Substitution series for a nanobody against thiamine diphosphokinase

The target is thiamine diphosphokinase from Chloroflexota.

Target sequence: MDCLIFANGELYDGEAVQTAIRRHQAAPTESRLVICADGGLRHALEVQVTPDLIIGDMDSVDFSNLETEKRAGAEIRVYPSAKEETDLELCLLAAAEHNCQQITILGAVGGRLDQTLSNIYLLALPVLKGREVRLVSGRETSWLAFPGESLIKGAPGDTISLIPLASSVVGILTEGLHYPLRGETLHVGPARGVSNVLDVSEARLWFGSGLLLIVHTLGRA

Starting nanobody, numbered sequentially along the chain: EVQLVESGGGVVQPGRSLRLSCAASGFPLSKFTLHWVRQAPGKGLEWIGYIGFGARTSYNPSLKSLVTISRDDSTNTLYLQMNSLRAEDTAIYYCAKAVIYYPGELRLENLGYWGKGTLVTVSS

All structures and binding effects come from a computational model of the interface, and none is measured.

1. The variant changes arginine 56 to glutamate in CDR2 and valine 99 to asparagine in CDR3. Arg56 only grazes target Glu97, while Val99 lies against target Lys70 and hydrogen-bonds backbone to backbone with target Ile76. The pair is predicted to be neutral, so the starting design remains the current lead. Glu56 makes no lasting contact, and Asn99 keeps the contacts of valine, probably because main-chain pairing depends little on the side chain.

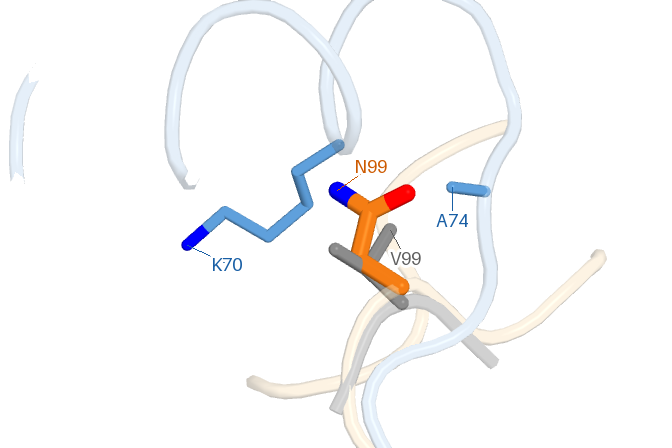
Valine 99 to asparagine, with the old side chain in gray, the new one in orange, and target Lys70 and Ala74 in blue. The close-ups each come from a single predicted structure, whose polar contacts are dashed; some don't hold up in repeat predictions, and the text doesn't count them.

2. In CDR3, valine 99 to serine is combined with tyrosine 101 to phenylalanine. Val99 contacts target Lys70 and Ile76; Tyr101 pairs its backbone with target Ile76 and Val78 and rests against Arg77 on the same strand. The variant is predicted to bind better and becomes the current lead. Both new residues keep these contacts, binder Phe32 now reaches target Leu53, and binder Thr33 gains hydrogen bonds to target Glu75. CDR1 may be settling closer to the target, though neither substitution can be credited alone.

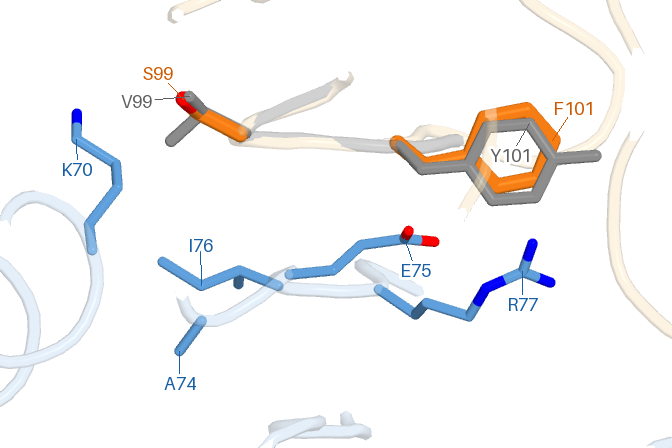
Tyrosine 101 to phenylalanine and valine 99 to serine, beside target Lys70, Glu75, Ile76 and Arg77.

3. Proline 28 to threonine alters a CDR1 residue with no stable target contact. It comes out ahead in the prediction and is carried forward. Thr28 sits against Glu30 in a target loop. The benefit could come from this contact or from freeing the backbone of proline's constraint.

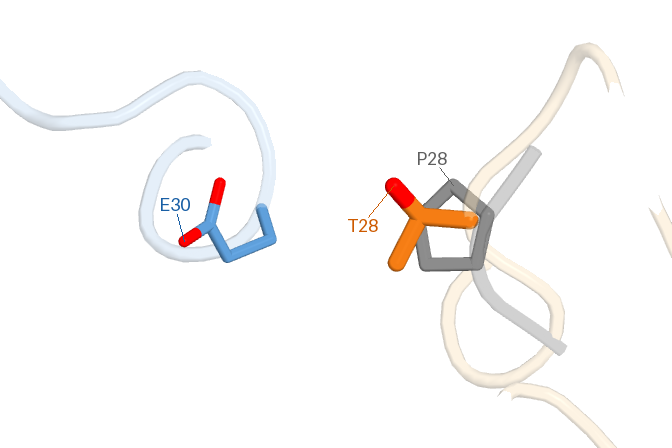
Proline 28 to threonine, next to target Glu30.

4. Leucine 106 to valine shortens a CDR3 side chain that has no persistent contact with the target. The variant scores far above the current lead and replaces it. Val106 makes no steady contact either, so the contacts do not explain the result. An effect on the shape of CDR3 is one possibility.

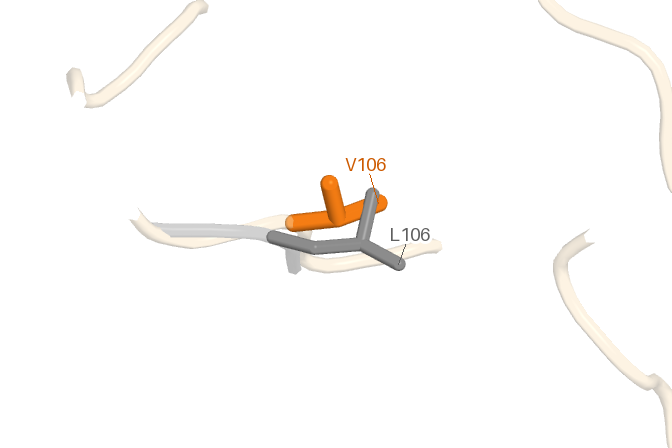
Leucine 106 to valine, with no target residue near enough to be drawn.

5. Phenylalanine 53 to alanine in CDR2 accompanies tyrosine 102 to isoleucine in CDR3. Phe53 touches target Leu53, Arg77, Ala94, Glu97 and His98, and Tyr102 lies against target Val78. The combination is predicted to be beneficial and becomes the current lead. Ala53 retains only target Glu97 and His98, Ile102 just brushes target Val78, and the backbone hydrogen bond to target His98 passes from binder Lys31 to Ser30. A small residue may let CDR2 sit more comfortably against the target helix, but the two effects are not separated.

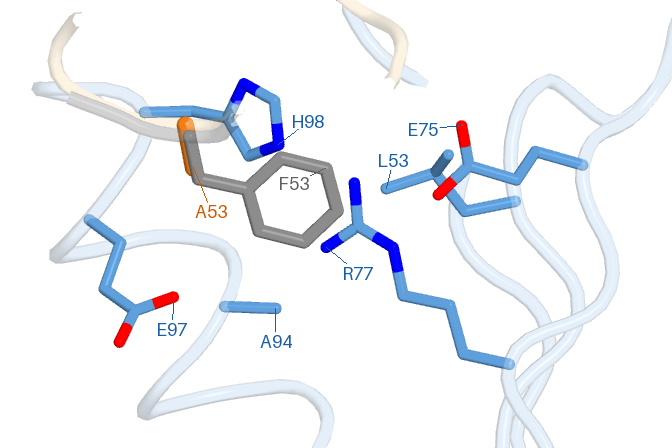
Phenylalanine 53 to alanine, among target Leu53, Arg77, Ala94, Glu97 and His98.

6. Lysine 97 to glutamine changes a CDR3 residue that hydrogen-bonds to the backbone of target Gly73. The variant is predicted to bind worse and is set aside. Gln97 keeps the bond, but binder Tyr113 loses its hold on target Gly73 and its hydrogen bond to target Lys70. Lysine's charge or reach may help organize this patch, where a target helix ends and is likely to expose carbonyl groups.

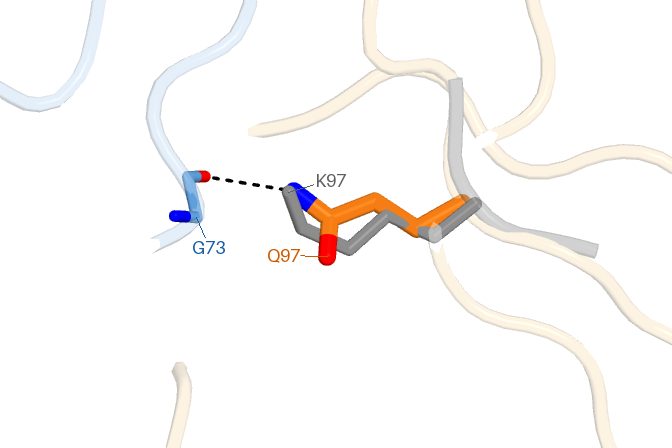
Lysine 97 to glutamine, facing target Gly73.

7. The substitutions are isoleucine 100 to alanine and tyrosine 113 to phenylalanine, both in CDR3. Ile100 leans on target Lys70, while Tyr113 hydrogen-bonds to the target backbone at Lys70, Arg71 and Gly73 and lies against that glycine. This variant scores below the current lead and is dropped. Ala100 only skims target Ile76, Phe113 touches target Arg71 and Gly73 without hydrogen bonding, and binder Phe101 loses contact with target Arg77. The missing hydroxyl, the reduced nonpolar bulk or both could be responsible.

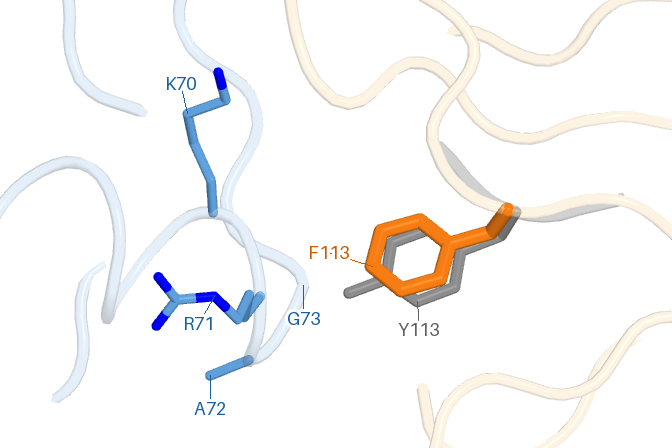
Tyrosine 113 to phenylalanine, alongside target Lys70, Arg71, Ala72 and Gly73.

8. Phenylalanine 32 to threonine replaces a CDR1 ring that sits against target Asp52, Leu53 and Glu75. Predicted binding is far worse, and Phe32 stays. Thr32 makes only glancing contact with target Glu75 and His98. Binder Ile100 also loses target Lys70, and binder Tyr113 loses target Gly73, which suggests that the ring both fills its own site and steadies CDR3.

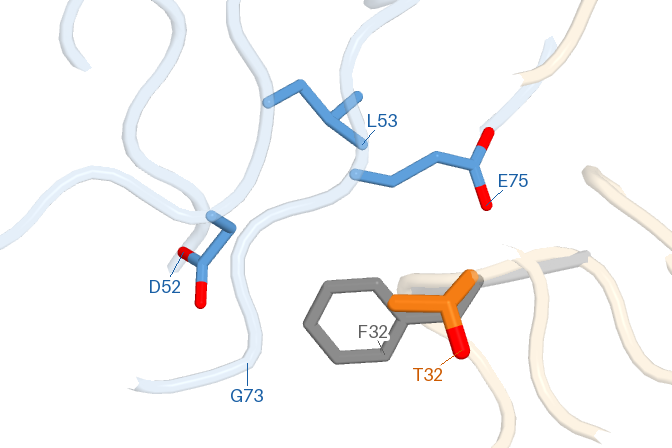
Phenylalanine 32 to threonine, with target Asp52, Leu53, Gly73 and Glu75.

9. Arginine 56 to alanine trims the CDR2 side chain that lightly touches target Glu97. The prediction is essentially unchanged, and the current lead stands. Ala56 has no stable contact, so the potential attraction between arginine and glutamate appears to contribute little.

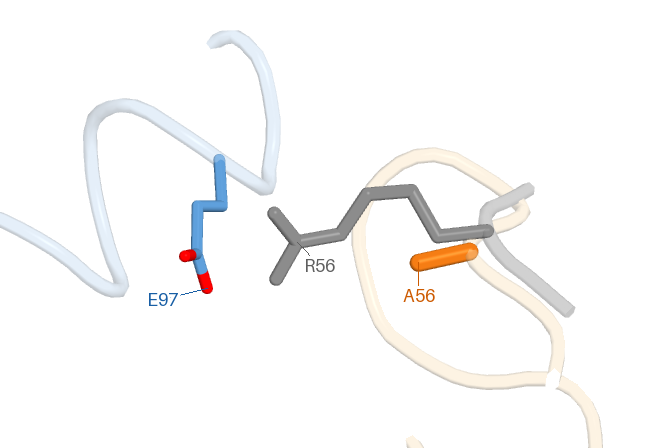
Arginine 56 to alanine, near target Glu97.

10. Arginine 56 to serine puts a small polar group in place of the same marginal contact with target Glu97. The variant scores about level with the current lead and is not adopted. Ser56 does not engage the target steadily. Like the glutamate and alanine variants, this suggests a tolerant position at the rim of the interface.

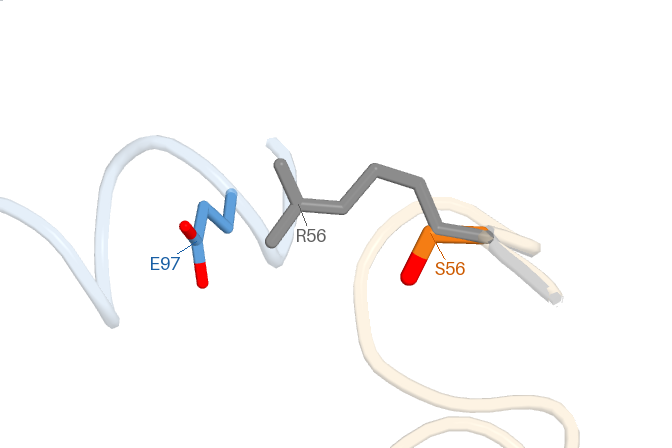
Arginine 56 to serine, near target Glu97.

11. Alanine 53 to phenylalanine is paired with serine 99 to phenylalanine. Ala53 touches target Glu97 and His98; Ser99 touches target Lys70 and pairs with the backbone of target Ile76. The variant comes out behind in the prediction and is not kept. Phe53 adds contact with target Arg77, and Phe99 adds packing against target Ile76. However, binder Gly54 loses its backbone bond to target Glu97, and binder Ile100 shifts from target Lys70 to Phe63. One or both rings may displace their neighbors, at a cost the added contacts do not repay.

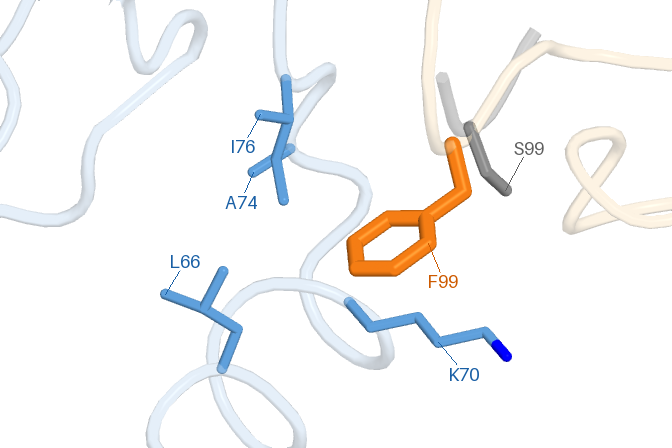
Serine 99 to phenylalanine, among target Leu66, Lys70, Ala74 and Ile76.

12. Glycine 54 to serine adds a side chain where the CDR2 backbone bonds to that of target Glu97. The substitution is predicted to be neutral, and Gly54 is retained. Ser54 bonds to the same target backbone through its side chain, while binder Ser30 loses its bond to target His98. The rearranged hydrogen bonds seem roughly equivalent.

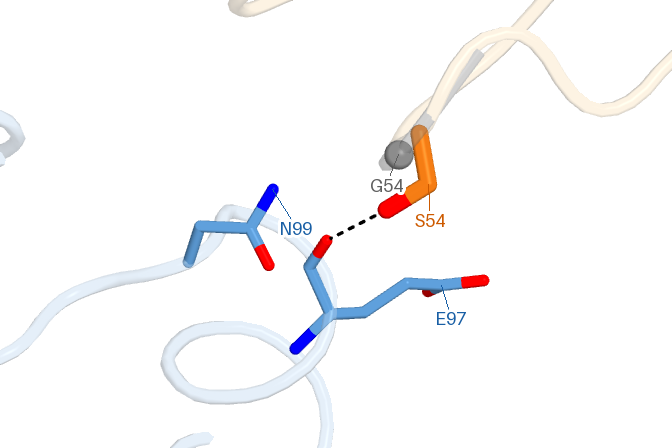
Glycine 54 to serine, beside target Glu97 and Asn99.

13. Threonine 28 to glutamine lengthens the CDR1 residue resting on target Glu30. It comes out about even in the prediction, leaving the current lead in place. Gln28 keeps the contact, so threonine's particular shape is probably not required.

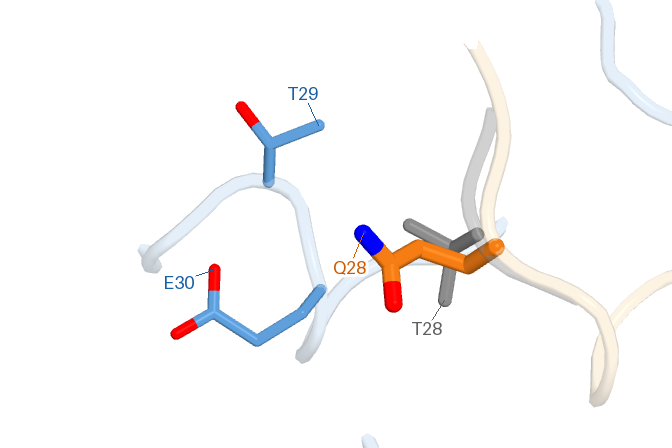
Threonine 28 to glutamine, with target Thr29 and Glu30.

14. This variant combines phenylalanine 32 to aspartate with phenylalanine 101 to glutamine. Phe32 contacts target Asp52, Leu53 and Glu75; Phe101 covers target Glu75 and Arg77 and pairs with the target backbone at Ile76 and Val78. The pair is predicted to be strongly deleterious and is discarded. The model cannot place this variant reliably, so its contacts are unknown. Aspartate could be repelled by target Asp52 and Glu75, and both substitutions remove aromatic surface, but their shares cannot be assigned.

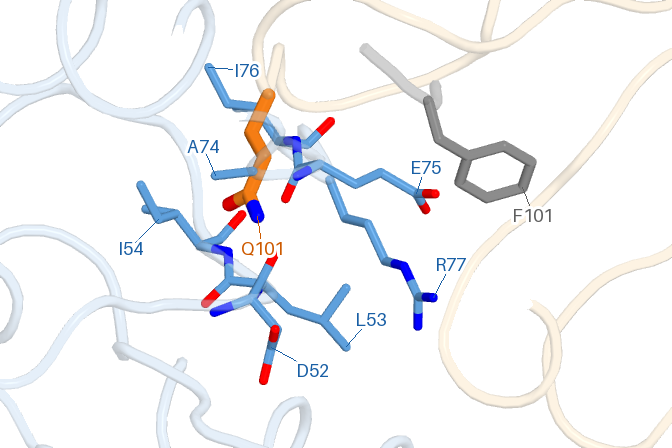
Phenylalanine 101 to glutamine, laid onto the earlier design's pose, with target residues including Asp52, Leu53, Glu75 and Arg77.

15. Alanine 53 to phenylalanine and phenylalanine 101 to tyrosine return both positions to their starting residues. Ala53 touches target Glu97 and His98, and Phe101 runs along the target strand from Glu75 to Val78. The variant is predicted to bind worse, so the current lead holds. Tyr101 keeps the strand contacts, Phe53 adds target Arg77, and binder Lys31 bonds to target Arg77 and His98 as binder Ser30 releases the latter. Variant 11 shows the same shift, which points toward bulk at position 53, although that substitution is never tested alone.

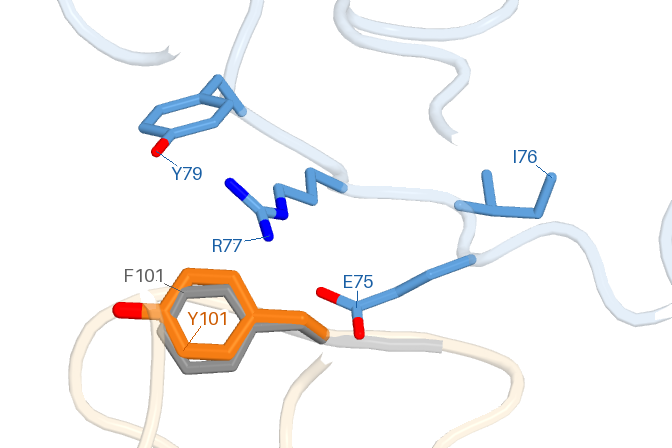
Phenylalanine 101 to tyrosine, along target Glu75, Ile76, Arg77 and Tyr79.

The best design overall is variant 5, which carries Thr28, Ala53, Ser99, Phe101, Ile102 and Val106. It is predicted to bind far better than the start, with a confidently modelled interface.

Final sequence: EVQLVESGGGVVQPGRSLRLSCAASGFTLSKFTLHWVRQAPGKGLEWIGYIGAGARTSYNPSLKSLVTISRDDSTNTLYLQMNSLRAEDTAIYYCAKASIFIPGEVRLENLGYWGKGTLVTVSS

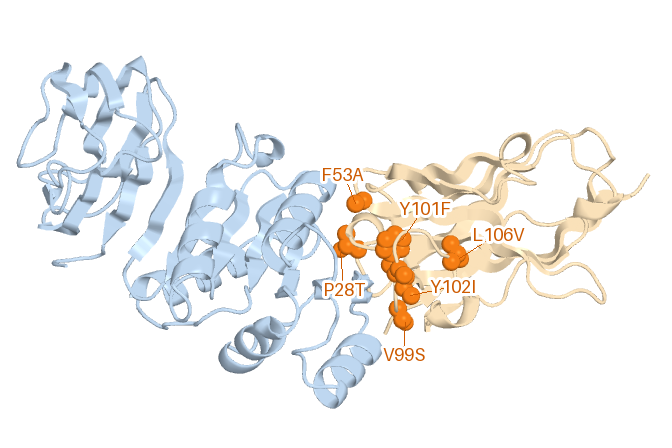
The whole final complex, with the target in pale blue, the binder in pale orange, and side chains that differ from the start as orange spheres.

Against this target, the predictions favor a CDR3 whose backbone at positions 99 and 101 pairs with target Ile76 and Val78, supported by an aromatic Phe32 over target Asp52, Leu53 and Glu75. They also favor Lys97 facing the backbone of target Gly73. In the best model, binder Lys31 forms a salt bridge with target Asp52, Thr33 bonds to target Glu75, and Pro103 meets target Tyr79, though none of these is varied.

Evidence from paired substitutions supports small residues at binder positions 53 and 99, nonpolar bulk at 100, phenylalanine at 101 and a hydrogen-bonding tyrosine at 113. Position 28 suits threonine or glutamine, and valine is strongly preferred to leucine at 106 despite making no steady contact. Position 56 accepts varied side chains, and 54 tolerates serine. The predictions argue most strongly against a small polar residue at 32, and also against glutamine at 97 and, less certainly, large rings at 53 or 99.